# Fitting a minibinder to a DPANN response regulator

This site on a response regulator from the DPANN group poses a problem of mixed chemistry. Aromatic and aliphatic side chains lie beside charged groups and exposed backbone, so a binder has to cover oily surface without stranding the polar atoms it takes away from water. All structures and outcomes described here are computed, and none has been tested by experiment.

Target sequence: MDEKGKILVAIVGSHVDTVTEISNYLETHGFKTVWAYLGNEAVPLCQSTHPDLIIMDVVMSGMGGFEVAKILPNQKFLFMTAMDELENKASTFRNSIGLIKKPIDFEELESKIKKHFKIPMKSIA

Starting binder, 90 residues: SYLIMASRSEETGKIYSRIFLPDGDNKQVELPVDEYKDDPEKLKEKLREAFKDLLGEKNLEEAVDDLVDAFFEMLKSDEPFTVIEVRELN

Backbone model:
């Protein structure tokens, strides 16, 4: 299969270093990525690139991740946040596959994504 | 079609000029504001070099012109991002 068969993941978060780390990790683990740094950017990004999943920071200045998820009800979201208390609210979204806490554990991140897409988890020593 | 977008980060002092194709192919250029704000020709050349392999010759100059305009518009504005255009590929 050509590159067209790769799962496309969008990463939206206000910290450039965090977005870059997630993107690099996913690219080296068989995913294609696009990214944005502001919630407002997520809507045109999704409408133009049609990602299979958005990893979305909940707390951002301006439009937050939950607001974006309401605007894009057909888009699947994995939320990320440093705030433990947001897990219950994240679970109320029909288009949410869950929430991951910051700082990001990349093995947990990969596991959640692969479980959703039913991809075997890679086992490396 | 393709999406042209630029955003400004106060954290990094840079403008991030980005182009996305419908299949998710994309490129980003990081532009330190102080390095380019007084040298539009340097900016234009940087953007051409960054996007020449993503876009064909016909699309490149139009996209570069849009991104140069966005760079200087963002210097005049408090808004942290600009969605520039969804354009047809030629």
């Amino acid at each position: 299969m050509d590159e067209k068969g790769k799962i496309l993941v969008a990463i939206v978060g206000s910290h450039v270093d965090t977005v870059t780390e997630i993107s690099n990790y996913l690219e080296t683990h068989g995913f294609k990525t696009v990214w944005a740094y502001l919630g407002n950017e997520a809507v045109p990004l999704c409408q133009s690139t049609h990602p299979d999943l958005i990893i979305m920071d909940v707390v951002m200045s301006g439009m937050g991740g939950f607001e974006v998820a309401k605007i894009l009800p057909n888009q699947k979201f994995l939320f990320m946040t440093a705030m433990d208390e947001l897990e219950n609210k994240a679970s109320t979204f029909r288009n949410s596959i869950g929430l991951i806490k910051k700082p990001i554990d990349f093995e947990e991140l990969e596991s959640k994504i692969k479980k959703h897409f039913k991809i075997p988890m890679k086992s490396i020593a | 079609s393709y999406l042209i977008m630029a955003s400004r980060s106060e954290e990094t002092g840079k403008i991030y000029s980005r182009i996305f194709l419908p299949d998710g192919d994309n490129k980003q250029v990081e532009l330190p504001v102080d390095e380019y704000k007084d040298d539009p020709e340097k900016l234009k050349e940087k953007l051409r070099e960054a996007f020449k392999d993503l876009l064909g010759e016909k699309n490149l100059e139009e996209a570069v012109d849009d991104l140069v305009d966005a760079f200087f518009e963002m210097l005049k504005s408090d808004e942290p991002f600009t969605v520039i255009e969804v354009r047809e590929l030629n």

The starting binder presents a four-stranded sheet to the target's strand around Trp35 and the helix carrying Glu41 and Leu45. Each mutant is compared with the parent sequence, meaning the best design up to that point.

## The strands facing the target's Val34 and Trp35

The F20A/V86N mutant is predicted to bind less strongly than the parent sequence. The binder's Phe20, on strand 2, rests against the target's Val34 and Leu45, while its Val86 only grazes the target's Ser48. Alanine would leave that hydrophobic patch largely uncovered, but the mutant has no reliable pose, and the cost cannot be divided between the replacements.

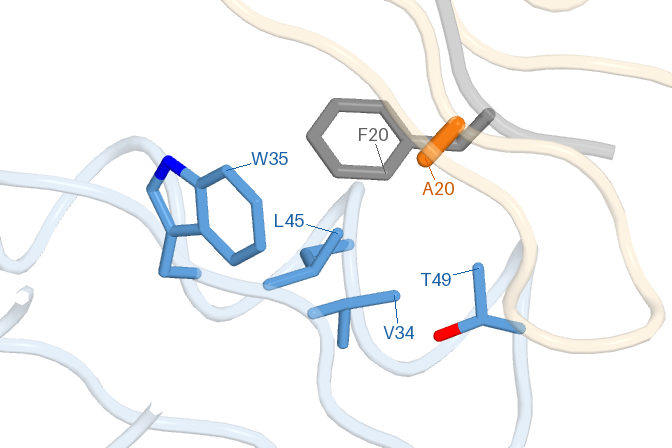
F20A beside the target's Val34, Trp35, Leu45 and Thr49, with the old side chain gray, the new one orange and target residues blue. In every panel, a dashed line is a polar contact in that particular model; only those that persist from model to model count as bonds in the text.

Consider F20I/N26W, which lowers the predicted affinity. The binder's Asn26, on strand 3, hydrogen-bonds to the backbone of the target's Thr33 and lies against its Trp35. Tryptophan trades that small amide for a bulky ring, while isoleucine at 20 stays hydrophobic but changes shape. With no dependable pose, either could be responsible.

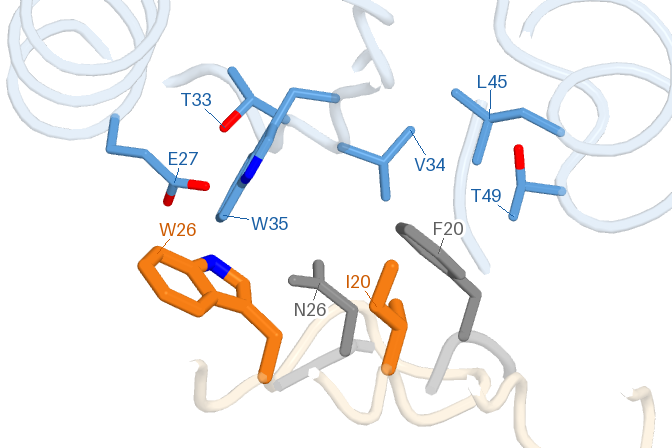
F20I/N26W, with the target's Thr33, Val34, Trp35 and Leu45.

Per the model, N26I/Q28I probably impairs recognition severely. The binder's Gln28, also on strand 3, both touches and hydrogen-bonds to the target's Trp35 and Tyr37. No clear pose emerges once both amides are gone, suggesting that these aromatic residues need more from their neighbors than hydrophobic cover.

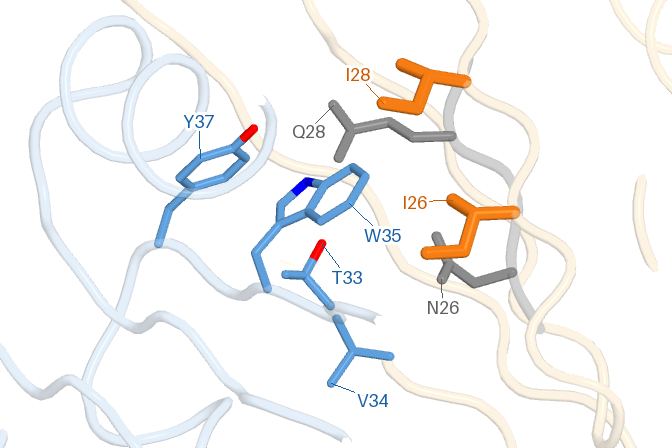
N26I/Q28I, with the target's Thr33, Val34, Trp35 and Tyr37.

For D25E/N26Q, predicted affinity comes out flat. The binder's Asp25 forms a salt bridge with the target's Lys32 but sits near the like-charged Glu3; Glu25 has no steady contact. The new Gln26 lies against the target's Val34 and Trp35 and takes a hydrogen bond to the Trp35 backbone, which the binder's Arg18 gives up. Gains and losses may cancel, and the starting sequence remains the parent.

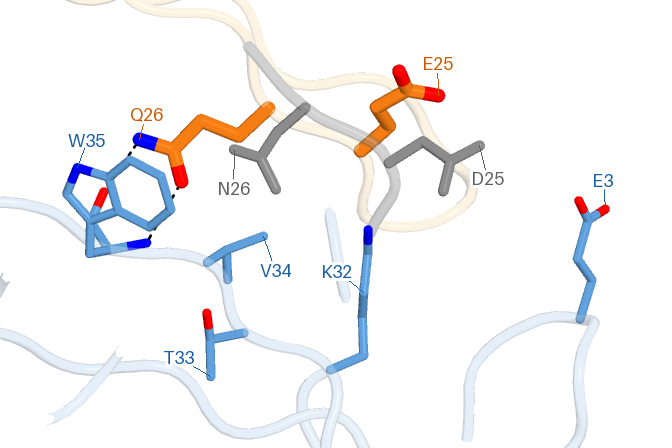
D25E/N26Q, with the target's Glu3, Lys32, Thr33, Val34 and Trp35.

## Around the target's Glu41

It seems from the prediction that P32D/F81L binds more strongly, and it becomes the parent sequence. The binder's loop position 32 has no steady target contact before or after. On strand 4, Phe81 lies against the target's Leu38, Asn40 and Glu41, whereas Leu81 makes no lasting contact.

Elsewhere, the binder's Glu11 now touches the target's His15 and hydrogen-bonds to it and to the Val16 backbone, and the binder's Asp25 no longer crowds the target's Glu3. The binder's Pro80 and Val83 lose their hold on the target's Leu38 and Pro44. The binder may have settled into a better position, though neither replacement can be credited alone.

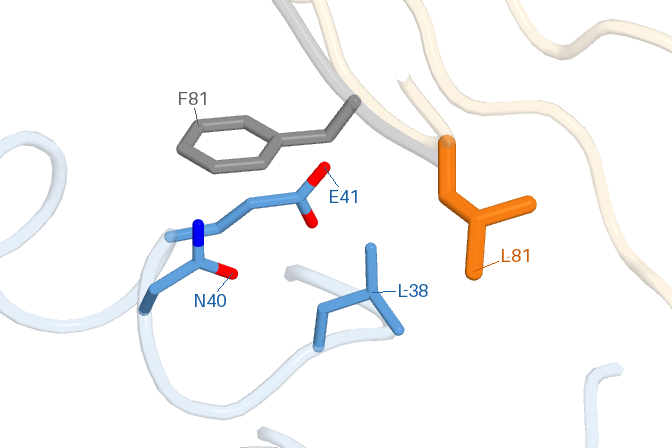
F81L, with the target's Leu38, Asn40 and Glu41.

With R18V, predicted affinity falls sharply. From strand 2, the binder's Arg18 lies along the target's Tyr37 and forms a salt bridge with its Glu41. Valine has neither the reach nor the charge, and no convincing pose remains. Since this replacement comes alone, it is direct evidence that the modelled complex depends on the arginine.

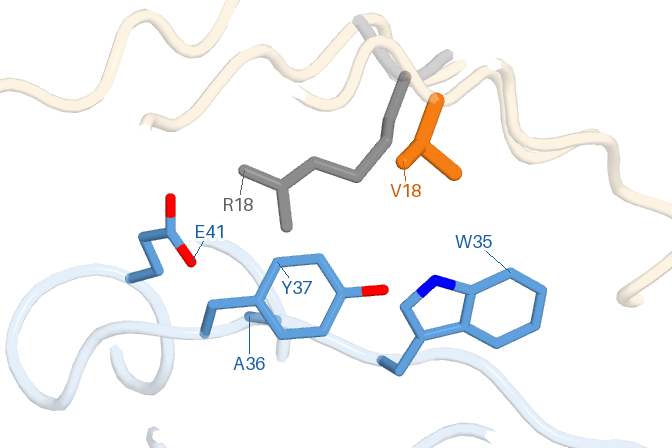
R18V, with the target's Trp35, Ala36, Tyr37 and Glu41.

L3R/L81W probably does serious harm to recognition in the model. The binder's Leu3, on strand 1, nestles against the target's Pro44, Leu45 and Ser48, an uninviting place for a charge. Tryptophan also puts a large ring at 81, where leucine has no steady contact. The mutant lacks a trustworthy pose, and either change might explain that.

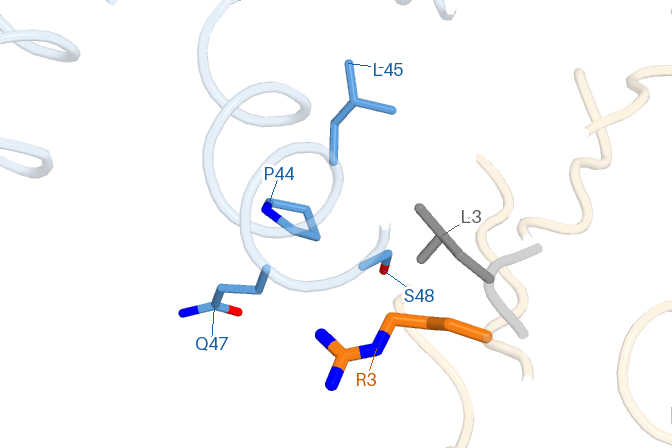
L3R, with the target's Pro44, Leu45, Gln47 and Ser48.

Predicted affinity goes up with S7T, which is carried forward. The binder's Ser7, on strand 1, hydrogen-bonds to the target's Glu41. Threonine keeps that bond and adds packing against the target's Tyr37, Leu38 and Glu41. The extra methyl group probably fills spare room while the hydroxyl goes on serving the carboxylate. Threonine is also well suited to strands.

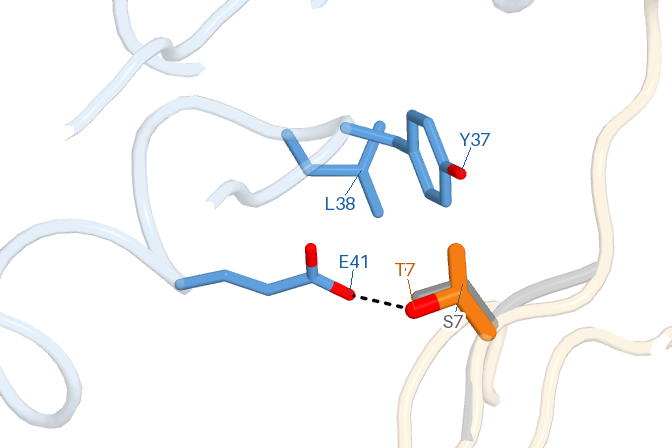
S7T, with the target's Tyr37, Leu38 and Glu41.

The T7I/E11R mutant is expected to bind far less strongly than the parent sequence. Isoleucine is branched like threonine but has no hydroxyl for the target's Glu41. Arginine reverses the charge of the binder's loop residue that bonds to the target's His15 and Val16. Both threaten polar contacts, and no reliable pose is available to tell them apart.

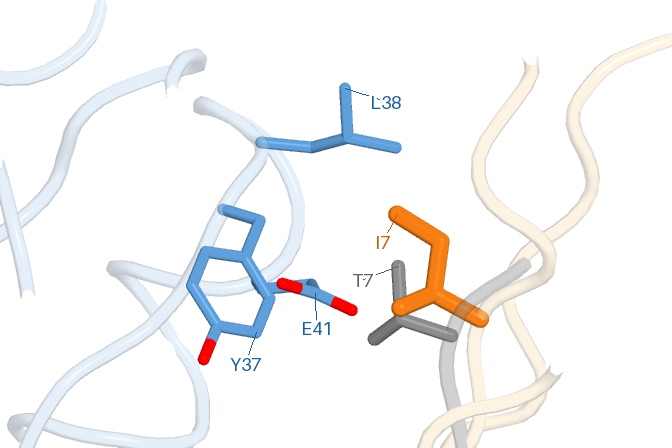
T7I, with the target's Tyr37, Leu38 and Glu41.

## The rim and the region near the target's Lys32

Take S1D/I19V, which neither raises nor lowers the predicted affinity appreciably. Neither the binder's first residue nor position 19 on strand 2 touches the target steadily, before or after, which probably explains the indifference. The pair is not kept.

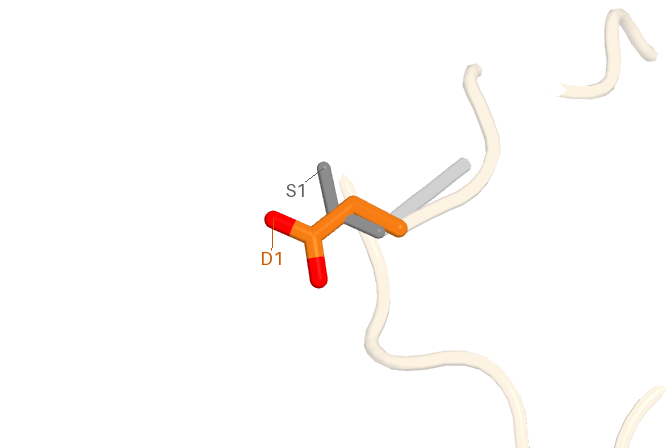
S1D, with no target residue close enough to draw.

According to the model, D25Q probably weakens recognition a great deal. The binder's Asp25 pairs with the target's Lys32, and neutral Gln25 finds no steady partner. The lost salt bridge is an incomplete explanation, since D25E/N26Q also loses it at no net cost in an earlier parent. Glutamate keeps the negative charge, which may matter even without a fixed pairing, or Gln26 may compensate there.

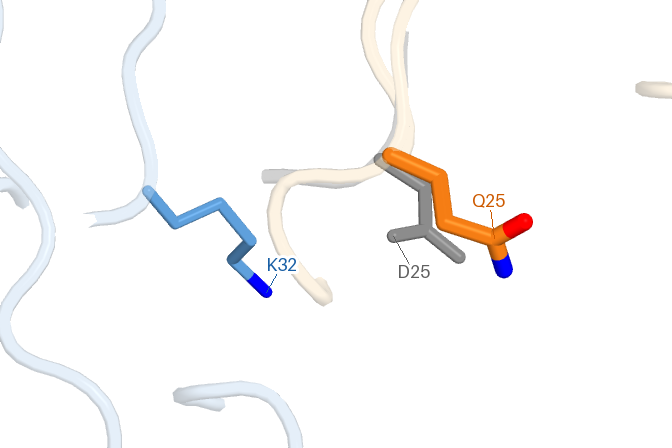
D25Q, with the target's Lys32.

The computed affinity of S1D/E85K stays about level. The binder's position 85, on strand 4, makes no steady target contact as glutamate or lysine, and position 1 again makes none. Even a charge reversal appears to pass unnoticed here, and the parent sequence stands.

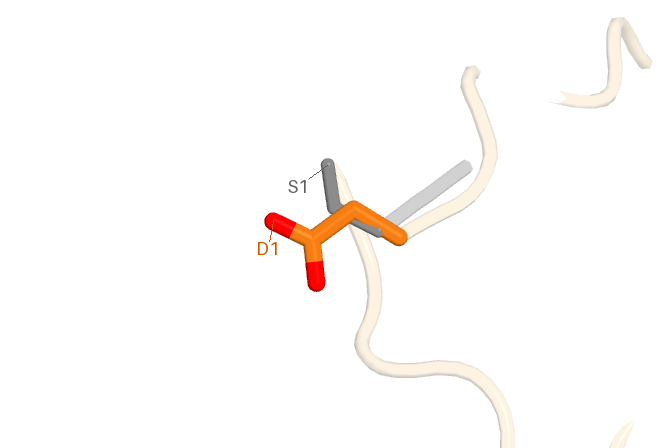
S1D, again without a target residue near enough to show.

N26L appears in the prediction to bind far less strongly. Leucine lies against the target's Val34 and Trp35 but cannot reproduce the hydrogen bond from the binder's Asn26 to the target's Thr33 backbone. The effects spread: the binder's Phe20, Pro80 and Leu81 gain packing, while its Leu3 leaves the target's Leu45, its Thr7 leaves Tyr37, and its Thr82 stops bonding to Glu41. An amide at 26 may hold the sheet in place. That would fit the tolerated glutamine mutant and the losses in those carrying tryptophan or isoleucine.

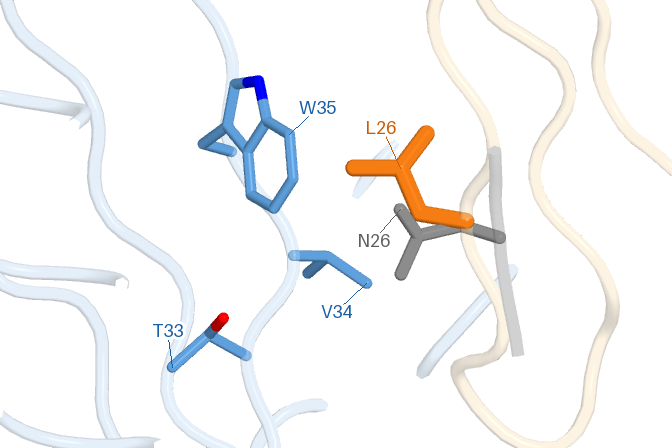
N26L, with the target's Thr33, Val34 and Trp35.

Consider D23F/E85K, which raises the predicted affinity and becomes the parent sequence. The binder's loop residue 23 keeps its backbone hydrogen bond to the target's Lys32, and the new ring adds packing against the target's Asp2 and Glu3. Removing a carboxylate near those acids may also ease repulsion. Lys85 still has no steady contact and made no evident difference alongside S1D, so Phe23 is the likelier source of the gain.

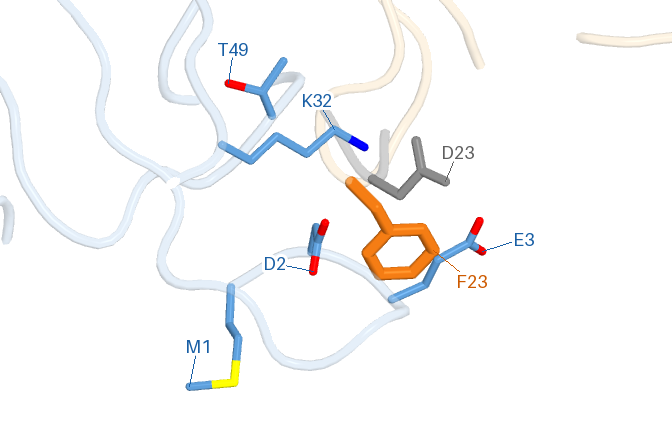
D23F, with the target's Met1, Asp2, Glu3, Lys32 and Thr49.

## The target's His15 loop and central strand

In the model, E11W/F20L probably impairs recognition. The binder's Trp11 touches the target's Ser14 and His15 and hydrogen-bonds to Ser14, but lacks the bonds that Glu11 makes to His15 and the Val16 backbone. Leu20 touches the target's Val34 and Thr49 instead of Val34 and Leu45, and the binder's Leu3 also slips off Leu45. Either the altered bonding or the uncovered leucine could account for the loss.

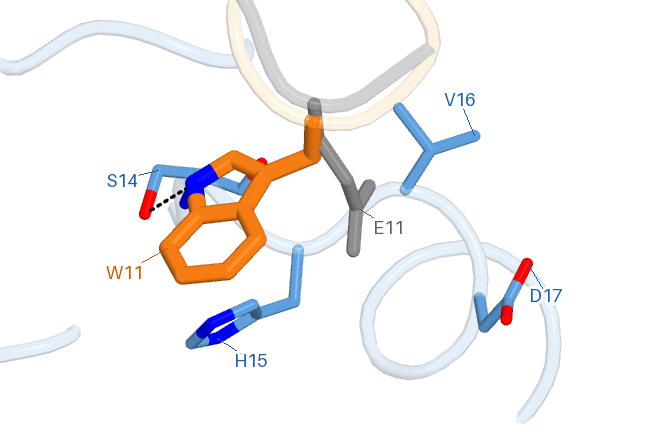
E11W, with the target's Ser14, His15, Val16 and Asp17.

For F20W/F23A, predicted affinity is down by a wide margin. The binder's Trp20 keeps the target's Val34 and Leu45 and also reaches Trp35 and Thr49. Ala23 retains the backbone bond to the target's Lys32 but loses the packing on Asp2 and Glu3. That loss may be the cause, or the larger ring at 20 may fit poorly despite touching more surface.

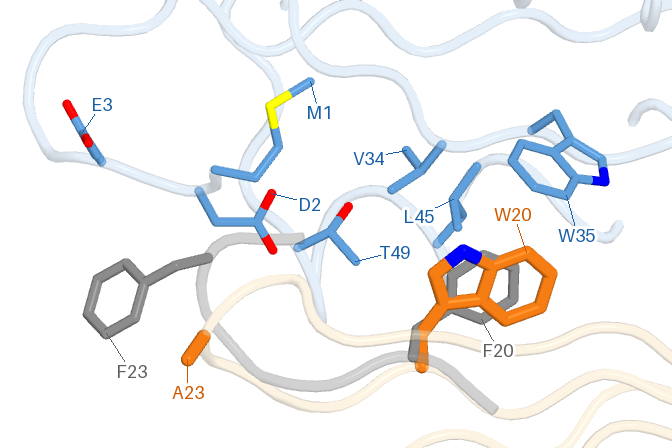
F20W/F23A, with the target's Asp2, Glu3, Val34, Trp35, Leu45 and Thr49.

The R18L/G24Q mutant seems, by prediction, to bind far less strongly and has no settled pose. In this parent, the binder's Arg18 bonds to the target's Trp35 backbone as well as meeting Tyr37 and Glu41. Leucine cannot supply the polar interactions, which echoes R18V. The binder's Gly24, on strand 3, skims the target's Leu8, Lys32 to Val34, and Thr49, so glutamine may also be cramped there.

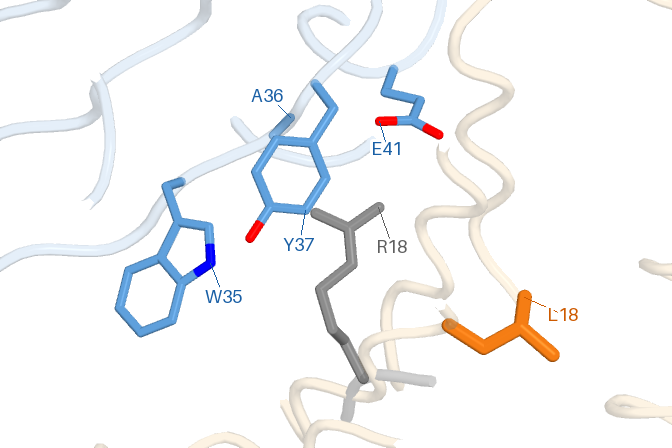
R18L laid onto the earlier design's pose, with the target's Trp35, Ala36, Tyr37 and Glu41.

With E11R/Q28L, the computed affinity is greatly lowered. The binder's Arg11 has no steady contact where Glu11 holds the target's His15 and Val16. Leu28 only brushes the target's Tyr37, giving up the hydrogen bonds and close fit of Gln28 with Trp35 and Tyr37. The binder's Thr7 and Thr12 also lose packing on the target's Glu41 and Val16, respectively. Polar anchors go at both replaced positions, so their shares cannot be separated.

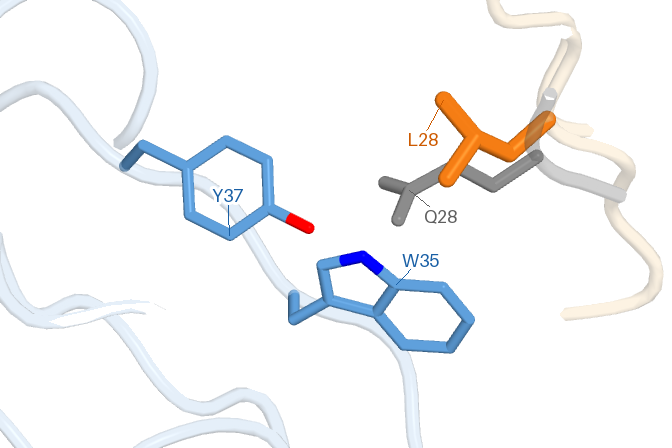
Q28L, with the target's Trp35 and Tyr37.

## The whole interface

The best design carries S7T/D23F/P32D/F81L/E85K. It is predicted to bind far more strongly than the starting binder, and its interface is modelled with confidence.

Final sequence: SYLIMATRSEETGKIYSRIFLPFGDNKQVELDVDEYKDDPEKLKEKLREAFKDLLGEKNLEEAVDDLVDAFFEMLKSDEPLTVIKVRELN

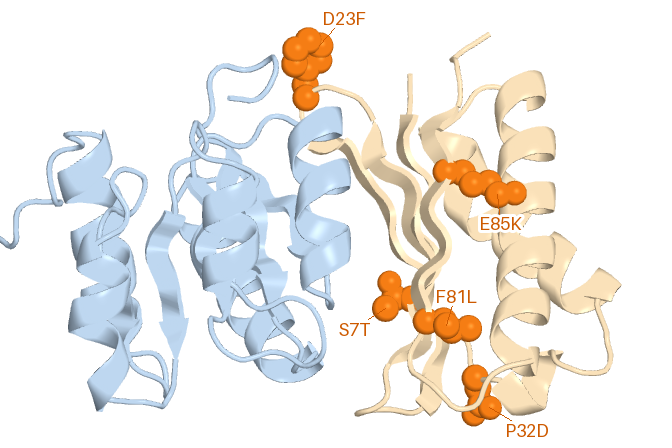
The final complex, with the target pale blue, the binder pale orange and the side chains that differ from the start as orange spheres.

The predictions favor a binder that gives the target's polar groups suitable partners while packing around them. The target's Glu41 is met by arginine at binder position 18 and threonines at 7 and 82. The target's strand and adjoining Tyr37 call for amides at binder positions 26 and 28, and its Lys32 for an acid at 25, preferably aspartate. Glutamate at 11 suits the target's His15 loop. Single replacements support the choices at 7, 18, 25 and 26; the others rest on paired changes or modelled contacts.

For hydrophobic cover, the predictions favor the binder's Leu3 and Phe20 over the target's Leu45 patch and Phe23 against the target's N-terminus. The binder's Met5, Thr12, Tyr16 and Ile84 add packing but are untested, while positions 1, 19 and 85 appear tolerant.

They argue most clearly against trading the binder's Arg18 or Asn26 for an aliphatic residue, or neutralizing its Asp25. With less certainty, they discourage resizing Phe20, removing the hydroxyl at 7 or the amide at 28, enlarging Gly24, and placing a positive charge at 3 or 11. Added nonpolar surface is favored where it leaves the existing hydrogen bonds in place.